# Tuning a nanobody against a Mycena hydrophobin

The target is a hydrophobin from the fungus Mycena, a member of a family of small proteins that assemble at water–air boundaries. The site lies toward its C-terminal end, where a short helical stretch sits beside strands and loops.

Target sequence: MFNSKALLASTLAALVSFTVASPAKPSPDAGTTVTACTGSFGTGCLPVSVSFGVCTNLNDALSGEVTSVNVPDGLICTFFEGFGCSDAHISLQQGTYDFRFTNPFFDKQAHSLNCSPQ

Starting binder, a 123-residue nanobody: QVQLQESGGGLVQAGGSLRLSCAASGRTDSLFAMGWFRQAPGKEREFVTAISWSGGRTNYADSVKGRFTISRDNAKNTAYLQMNSLKPEDTAVYYCAGFPGTSYAAGEENLYWGQGTQVTVSS

Computed backbone of the complex, before any changes:
């Protein structure tokens, strides 16, 4: 009595399906640091910790005092005149901005921000 | 290009008043705002004030707020700076600035500049 059926699993040529993953949307609690300065570049700079998609009020040293900012690569940040991301705003892509030259109506006006990946 | 011409600078006593004008010519339709900067000897050029082309938005440096008023006449492509209650600390060369559209290269080289007009406030 000799019915050993070794089923050799046929190795089908594996189609390696490369799914093109959409860029992952960051979680709401992911974040980074945005640099905000009270003067021209390099003057009065402080780090601002942000969580993506979450409004951050600027601390007392920066609130109503920001003249320049660096928005990290791959982000968009919206800066607001009001606390709690209220009132007039501007949205800035990655890069370095001196509001005196780029957005003169926002020089020393920001009180909060909200950042997200692009 | 845009050309800017300041006028109205001079010598004035502390507590006095002075009015600066800046006439814009050329491609003025490329501007979204006009404004004023100033530079005292040995100091960095500093923002004083700006007004939107529509006239609906202004901003003032804290050091001049309540004393200086910016206005404009779009029919004449001219911005005006009324300076009241002048202090010796206001002594500087005042530069008119024209703000073009948004730029990634965010420095004073992106602006149109006038030649400057001297304001001297004696005590």
């Amino acid at each position: 009595m000799f019915n050993s059926k070794a089923l050799l699993a046929s190795t089908l040529a594996a189609l390696v399906s490369f799914t093109v993953a959409s860029p992952a949307k960051p979680s709401p609690d992911a974040g980074t640091t945005v640099t905000a300065c009270t003067g021209s570049f390099g003057t009065g700079c402080l780090p601002v910790s942000v969580s993506f998609g979450v409004c951050t009020n600027l601390n007392d040293a920066l609130s109503g005092e920001v003249t320049s900012v660096n928005v990290p690569d791959g982000l968009i940040c919206t800066f607001f005149e009001g606390f709690g991301c209220s009132d007039a705003h501007i949205s800035l892509q990655q890069g370095t901005y001196d509001f005196r030259f780029t957005n003169p109506f926002f020089d020393k006006q920001a009180h909060s921000l909200n950042c997200s990946p692009q | 290009q845009v050309q800017l011409q300041e006028s109205g600078g001079g010598l004035v006593q502390a507590g006095g008043s002075l009015r600066l004008s800046c006439a814009a010519s050329g491609r003025t339709d490329s501007l979204f705002a006009m404004g004023w900067f100033r530079q005292a000897p040995g100091k960095e050029r500093e923002f004083v004030t700006a007004i939107s082309w529509s006239g609906g938005r202004t901003n003032y440096a804290d050091s001049v707020k309540g004393r200086f008023t910016i206005s404009r006449d779009n029919a004449k492509n001219t911005a005006y700076l009324q300076m009241n209650s002048l202090k010796p600390e206001d002594t500087a060369v005042y530069y008119c600035a024209g703000f073009p559209g948004t730029s990634y290269a965010a420095g004073e080289e992106n602006l149109y500049w006038g030649q400057g007009t001297q304001v001297t406030v004696s005590s």

Residues are numbered sequentially along each chain, with no antibody numbering scheme. All structures and outcomes here come from computer modelling, with no laboratory measurement behind them.

At the start, the nanobody gathers around the target's R100, F101, P104 and F105. Each candidate is built on the current lead, initially this starting design, and compared with it.

## 1. A50F

A50F is predicted to diminish binding sharply. The binder's A50, in CDR2, lies against the target's P104 and F105. With phenylalanine there, the model cannot settle on a reliable complex. The likely reason is space: a methyl group fits under those target rings, whereas a benzyl group would crowd them. The replacement is dropped.

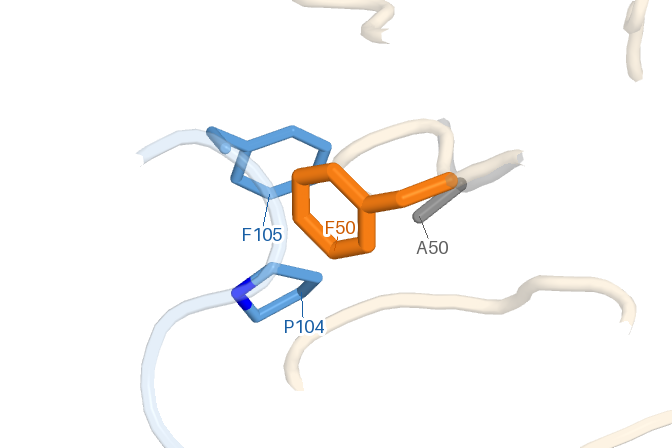
A50F laid onto the earlier design's pose near target P104 and F105, with the old side chain gray, the new one orange and target residues blue. Here and below, any dashes link polar atoms that lie close in one sampled model; the text follows the consensus of the predictions, so the two can differ.

## 2. A50V

With A50V, predicted binding is essentially unchanged. Valine touches the target's P104 and F105 as alanine does, although the binder's framework residue F47 loses its contact with P104. The position seems to have room for a small branched side chain but no use for the extra carbons. Alanine stays.

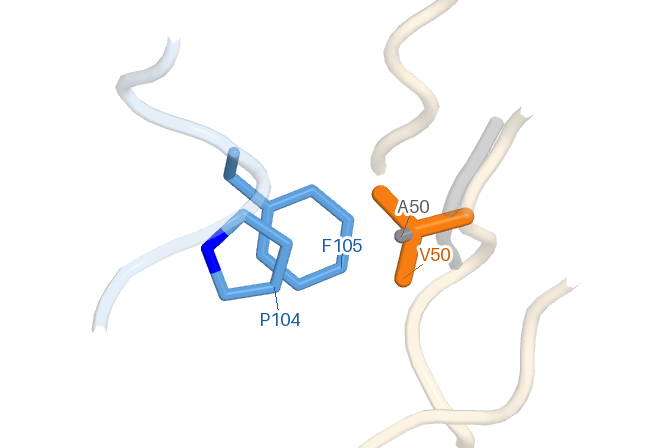
A50V beside target P104 and F105.

## 3. R57Y

R57Y is expected to be a weaker binder. In CDR2, R57 forms a salt bridge with the target's E81, hydrogen-bonds to the backbone of target F105 and rests against that residue. Tyrosine has neither the positive charge nor the flexible reach of arginine, which may explain the loss. Its own contacts cannot be read because the modelled pose is uncertain, and the lead keeps R57.

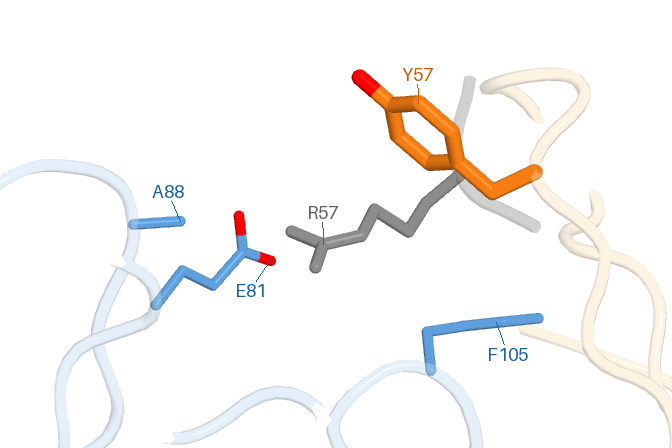
R57Y with target E81, A88 and F105.

## 4. F32W + R57K

The pair F32W + R57K gives a predicted loss. The binder's F32, in CDR1, contacts the target's P104 and F105, and tryptophan puts a larger ring system in that spot. Lysine at binder position 57 keeps the charge but gives up the guanidinium group and its several hydrogen-bond donors. No dependable pose emerges, and either replacement could be responsible. Neither is kept.

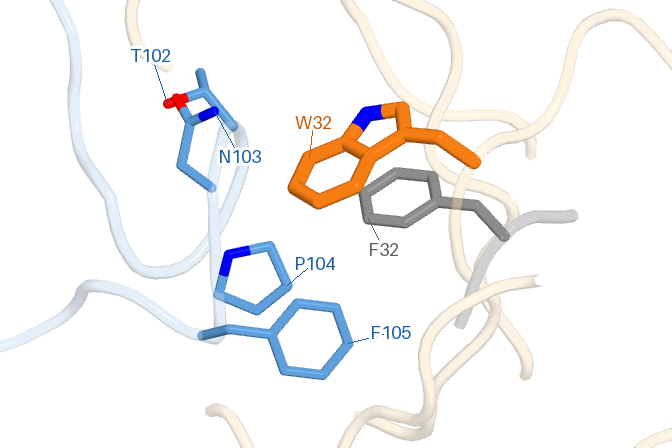
F32W with target T102, N103, P104 and F105.

## 5. S52F

S52F is predicted to bind far worse. The small CDR2 residue S52 sits directly against the target's F105. Pairing one aromatic ring with another can be favorable, but only if there is room, and this candidate has no convincing docked arrangement. As at binder position 50, crowding is a plausible cause. Serine remains.

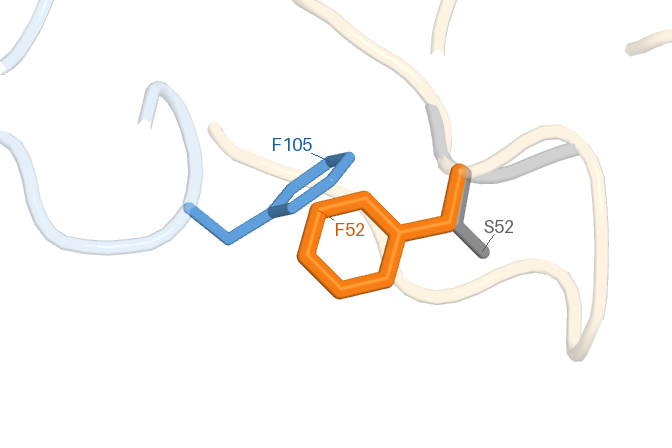
S52F laid onto the earlier design's pose beside target F105.

## 6. Y104D

Y104D makes no real difference to predicted binding. Neither tyrosine nor aspartate at this CDR3 position holds a persistent contact with the target. That probably explains why such a drastic change, from a large aromatic to a small acid, passes unnoticed. The lead keeps its tyrosine.

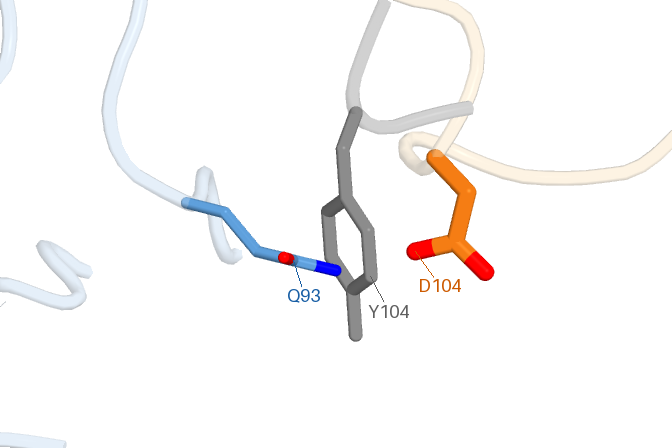
Y104D near target Q93, with the earlier binder laid onto the new pose.

## 7. F32L

F32L is predicted to diminish binding. Leucine is still hydrophobic, but it lacks the flat face that the binder's F32 offers to the target's P104 and F105, and the model no longer places the binder with confidence. The inference is that shape matters here as well as greasiness. F32 is retained.

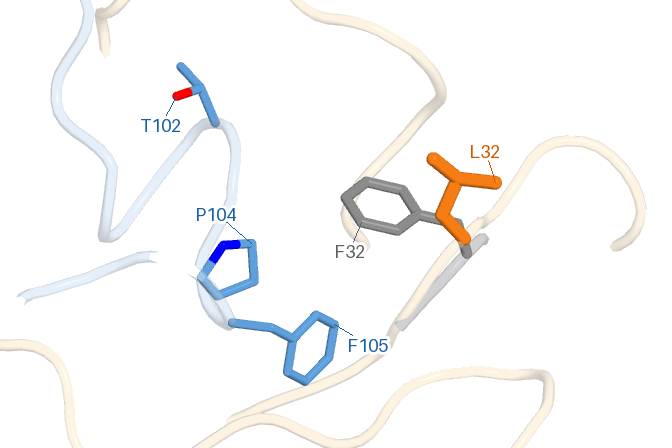
F32L with target T102, P104 and F105.

## 8. F99Y

F99Y is predicted to boost binding. In CDR3, the binder's F99 lies against the target's F101 and P104. Tyrosine preserves those contacts and adds a hydrogen bond to the backbone of target R100. The ring appears to be positioned already so that an added hydroxyl can reach a polar partner without disturbing the packing. This candidate becomes the current lead.

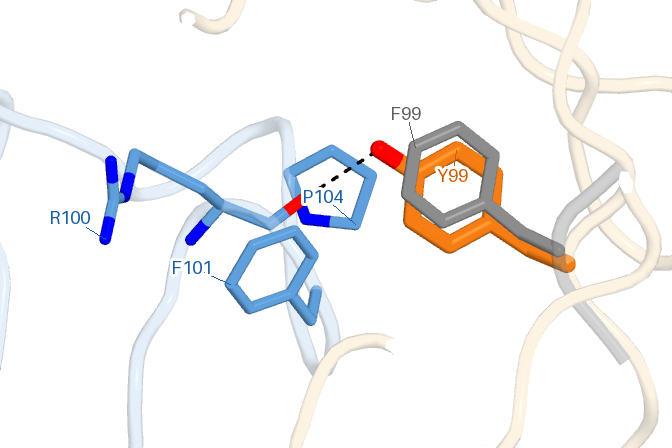
F99Y with target R100, F101 and P104.

## 9. N59L

N59L brings a large predicted loss. In the current lead, the CDR2 residue N59 hydrogen-bonds to the backbone of target P104 and D107 and to target Q109, while also touching F105. Leucine contacts P104 and F105 but makes none of those hydrogen bonds, and the binder's F47 loses P104 too. The two side chains are similar in size, so the likely problem is a nonpolar group facing target atoms that need polar partners. N59L is discarded.

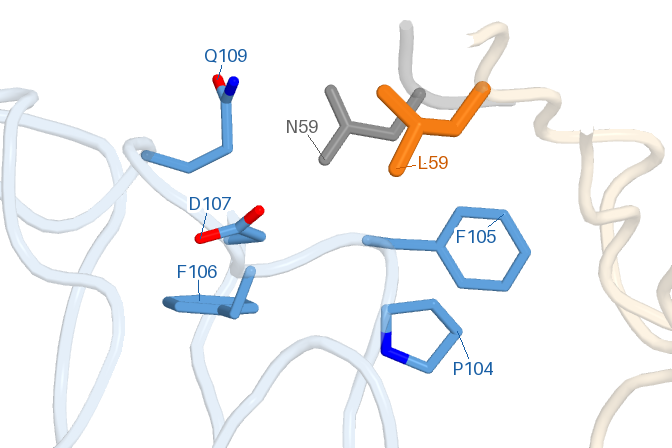
N59L with target P104, F105, F106, D107 and Q109.

## 10. A106G

A106G is expected to be a stronger binder. The binder's A106, in CDR3, only grazes the target's T96, D98 and T102. With glycine, the loop makes backbone-to-backbone hydrogen bonds with T96 and D98, and the neighboring binder residue A105 settles against target Y97.

Removing the methyl group probably lets the main chain approach the target strand more closely, or adopt angles that alanine disfavors. A smaller residue can thus make a larger interface. The current lead now carries F99Y + A106G.

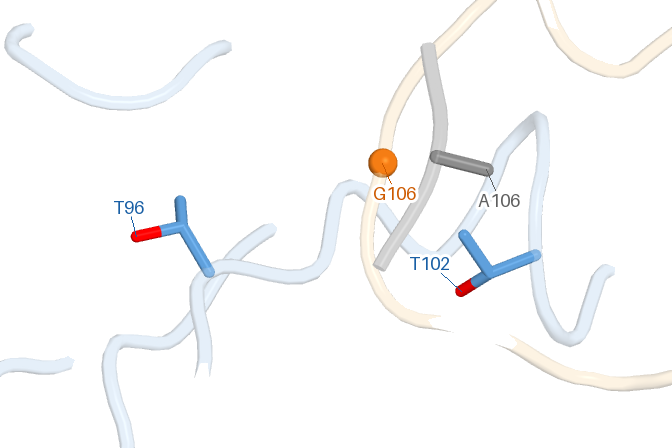
A106G with target T96 and T102.

## 11. E108V

E108V is predicted to bind worse. The binder's E108, in CDR3, leans on the target's F101, whereas valine has no lasting target contact. Other interactions disappear as well: binder F37 with target R100, the salt bridge from binder R57 to target E81, and the backbone bond from binder G106 to target T96.

Glutamate's methylene groups can lie against a ring, and valine may be too short to do the same. The scattered losses suggest that the pose also shifts. E108 stays.

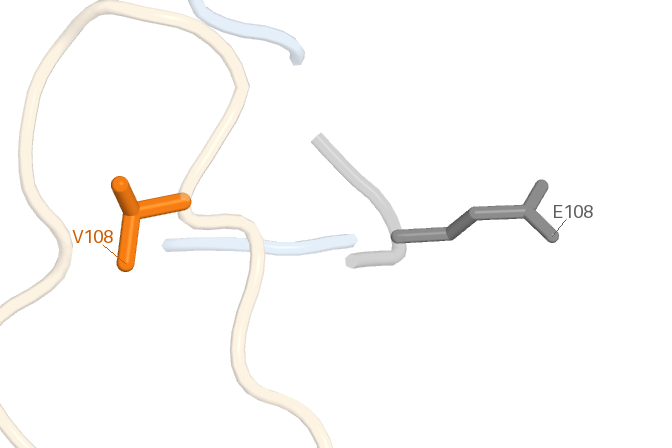
E108V with the earlier binder laid onto the new pose, where no target residue is near enough to be drawn.

## 12. S52D

S52D leaves predicted binding about where it is. Aspartate touches the target's F105 just as serine does. Set beside S52F, this suggests that the position is more sensitive to bulk than to charge. The current lead is unchanged.

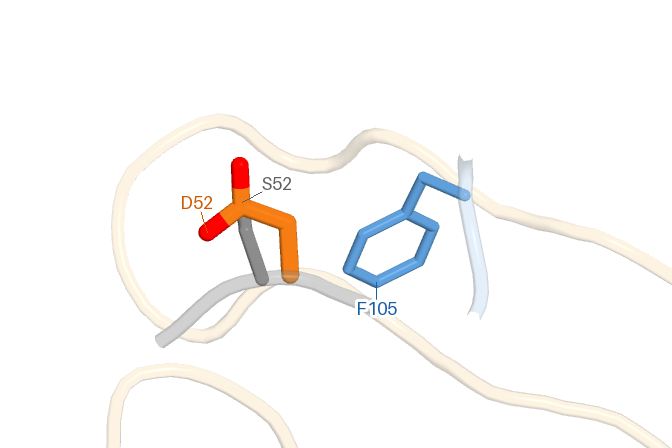
S52D beside target F105.

## 13. Y99V

Y99V is expected to be a much weaker binder. Valine can supply neither the ring that the binder's Y99 lays against target F101 and P104 nor the hydroxyl that bonds to the R100 backbone. The predicted complex becomes unreliable. Since phenylalanine supports a pose here without a hydroxyl, the missing ring is probably the larger problem. Y99 is kept.

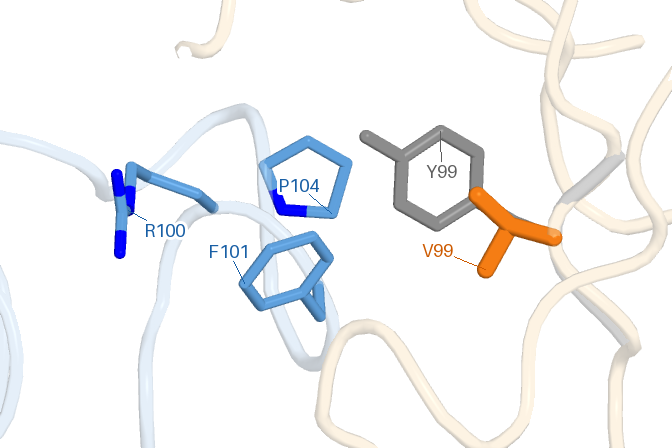
Y99V laid onto the earlier design's pose with target R100, F101 and P104.

## 14. Y99F + G107N

Together, Y99F + G107N are predicted to diminish binding. Phenylalanine still contacts the target's F101 and P104 but loses the hydrogen bond to the R100 backbone, and the binder's F37 also loses R100. At CDR3 position 107, glycine brushes target F101, and asparagine makes only glancing contact with target F101 and T102.

The result agrees with candidate 8 on the value of the hydroxyl, although G107N may contribute to the loss. Both replacements are set aside.

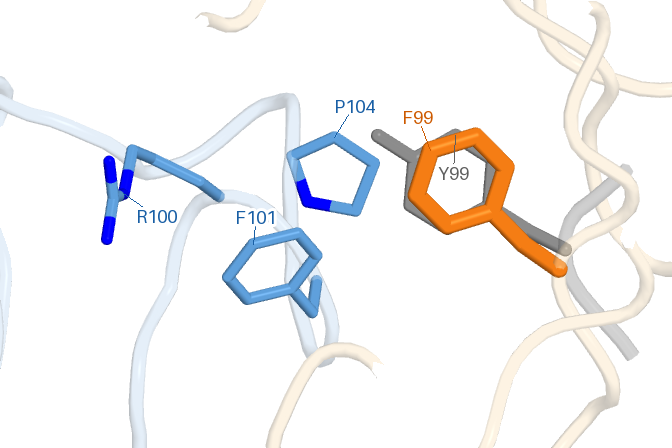
Y99F with target R100, F101 and P104.

## 15. S52D + S103N

S52D + S103N yields a predicted gain. Binder position 52 keeps its contact with target F105. In CDR3, the binder's S103 only skims the target's Y97, T102 and N103. The new asparagine lies against target L92, pairs backbone to backbone with target T102 and hydrogen-bonds to target N103. Next door, the binder's T102 gains hydrogen bonds to the target's T102 backbone and to the target's N103.

S52D alone is neutral on this same lead, so S103N is the likelier source, though it is not tested by itself. Its longer polar side chain seems to help seat this part of the loop. Both replacements enter the current lead.

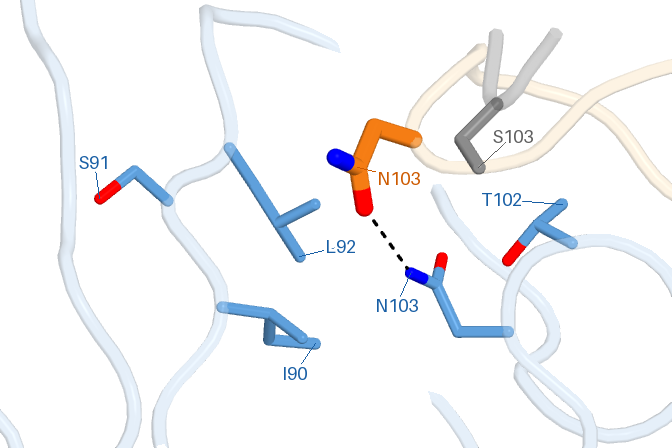
S103N with target I90, S91, L92, T102 and N103.

## 16. N59K

N59K is predicted to bind better. In this lead, the binder's N59 hydrogen-bonds to the backbone of target P104 and touches F105. Lysine gives up that bond but keeps the F105 contact, lies along target D107 and hydrogen-bonds to its backbone.

The comparison with N59L is useful. Both side chains offer hydrocarbon to F105, but only lysine ends in a hydrogen-bond donor, which is probably what this position needs. Its charge may also suit the acidic D107, though no salt bridge is seen. N59K is carried forward.

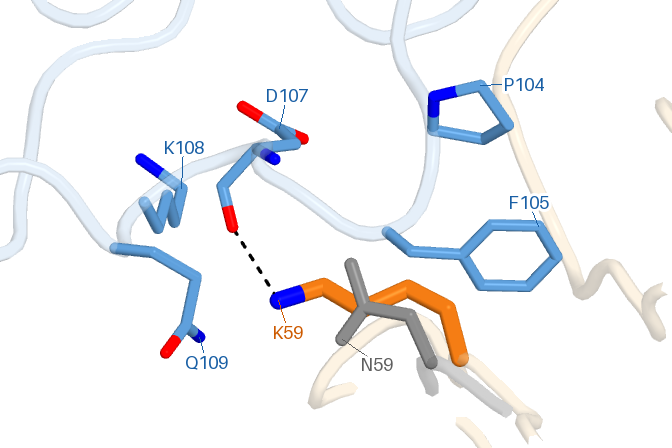
N59K with target P104, F105, D107, K108 and Q109.

## 17. I51L + G106K

The I51L + G106K candidate is expected to be a weaker binder. At CDR2 position 51, both isoleucine and leucine make only marginal contact with target F105. Lysine at binder position 106 spreads over the target's G95, T96 and Y97, keeping the backbone bond to D98 but losing the one to T96.

The rest of CDR3 rearranges its contacts. Binder N103 gains target T102, and binder N110 bonds to the backbone of target F101. However, binder N103 leaves target L92, and binder T102 loses its hydrogen bonds to target T102 and N103. A side chain at 106 may unseat the loop, in line with glycine's advantage over alanine, but I51L cannot be ruled out. Neither is adopted.

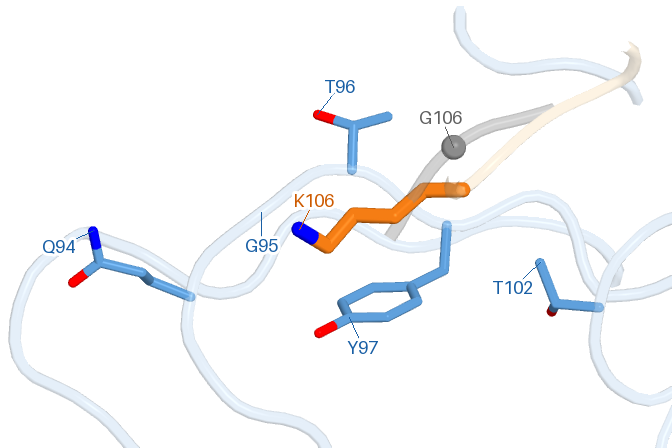
G106K with target Q94, G95, T96, Y97 and T102.

## 18. A105V

A105V results in a predicted loss. Valine at this CDR3 position contacts the target's G95 and Y97, as alanine does. The differences lie nearby: binder N103 gains a hydrogen bond from its backbone to target N103, while binder T102 loses its bonds to target T102 and N103. The branched side chain probably nudges a closely fitted loop out of place. Alanine is retained.

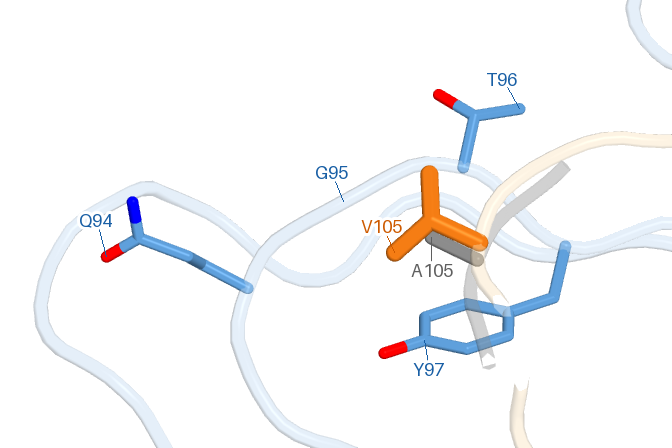
A105V with target Q94, G95, T96 and Y97.

## The resulting design

The best design overall is candidate 16, which carries S52D + N59K + F99Y + S103N + A106G. It is predicted to bind far better than the starting nanobody, and its interface is modelled with confidence.

Final sequence: QVQLQESGGGLVQAGGSLRLSCAASGRTDSLFAMGWFRQAPGKEREFVTAIDWSGGRTKYADSVKGRFTISRDNAKNTAYLQMNSLKPEDTAVYYCAGYPGTNYAGGEENLYWGQGTQVTVSS

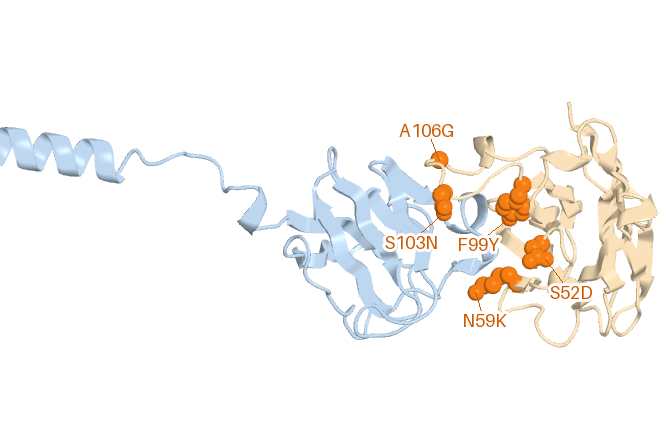
The whole final complex, with the target pale blue, the binder pale orange and the side chains that differ from the start shown as orange spheres.

## What this target wants

The predictions favor a close-fitting cradle around the target's F101, P104 and F105. Binder F37, Y99, E108, L111 and W113 surround F101, while F47, A50 and Y99 meet P104. Binder F32, A33, A50, D52, R57 and K59 enclose F105. Within that cradle, the preferred choices are phenylalanine at 32, small residues at 50 and 52, and tyrosine at 99, whose hydroxyl reaches the target's R100 backbone.

Polar side chains are favored at several points around it. Binder position 59 prefers a hydrogen-bond donor, with lysine the best of those tried. Arginine at 57 and glutamate at 108 outperform their replacements, even though the salt bridge from R57 to target E81 is absent from the final model.

CDR3 carries the other part of the interface. The binder's T102 and N103 supply hydrogen bonds to the target's T102 and N103, while compact A105 and G106 let the loop lie along target G95 to D98.

The predictions argue against phenylalanine at binder positions 50 and 52, losing the ring at 32 or 99, nonpolar replacements at 59 or 108, and added bulk at 105 or 106. On this target, the predicted gains come with new hydrogen bonds, mostly to the backbone, that leave the existing packing largely intact.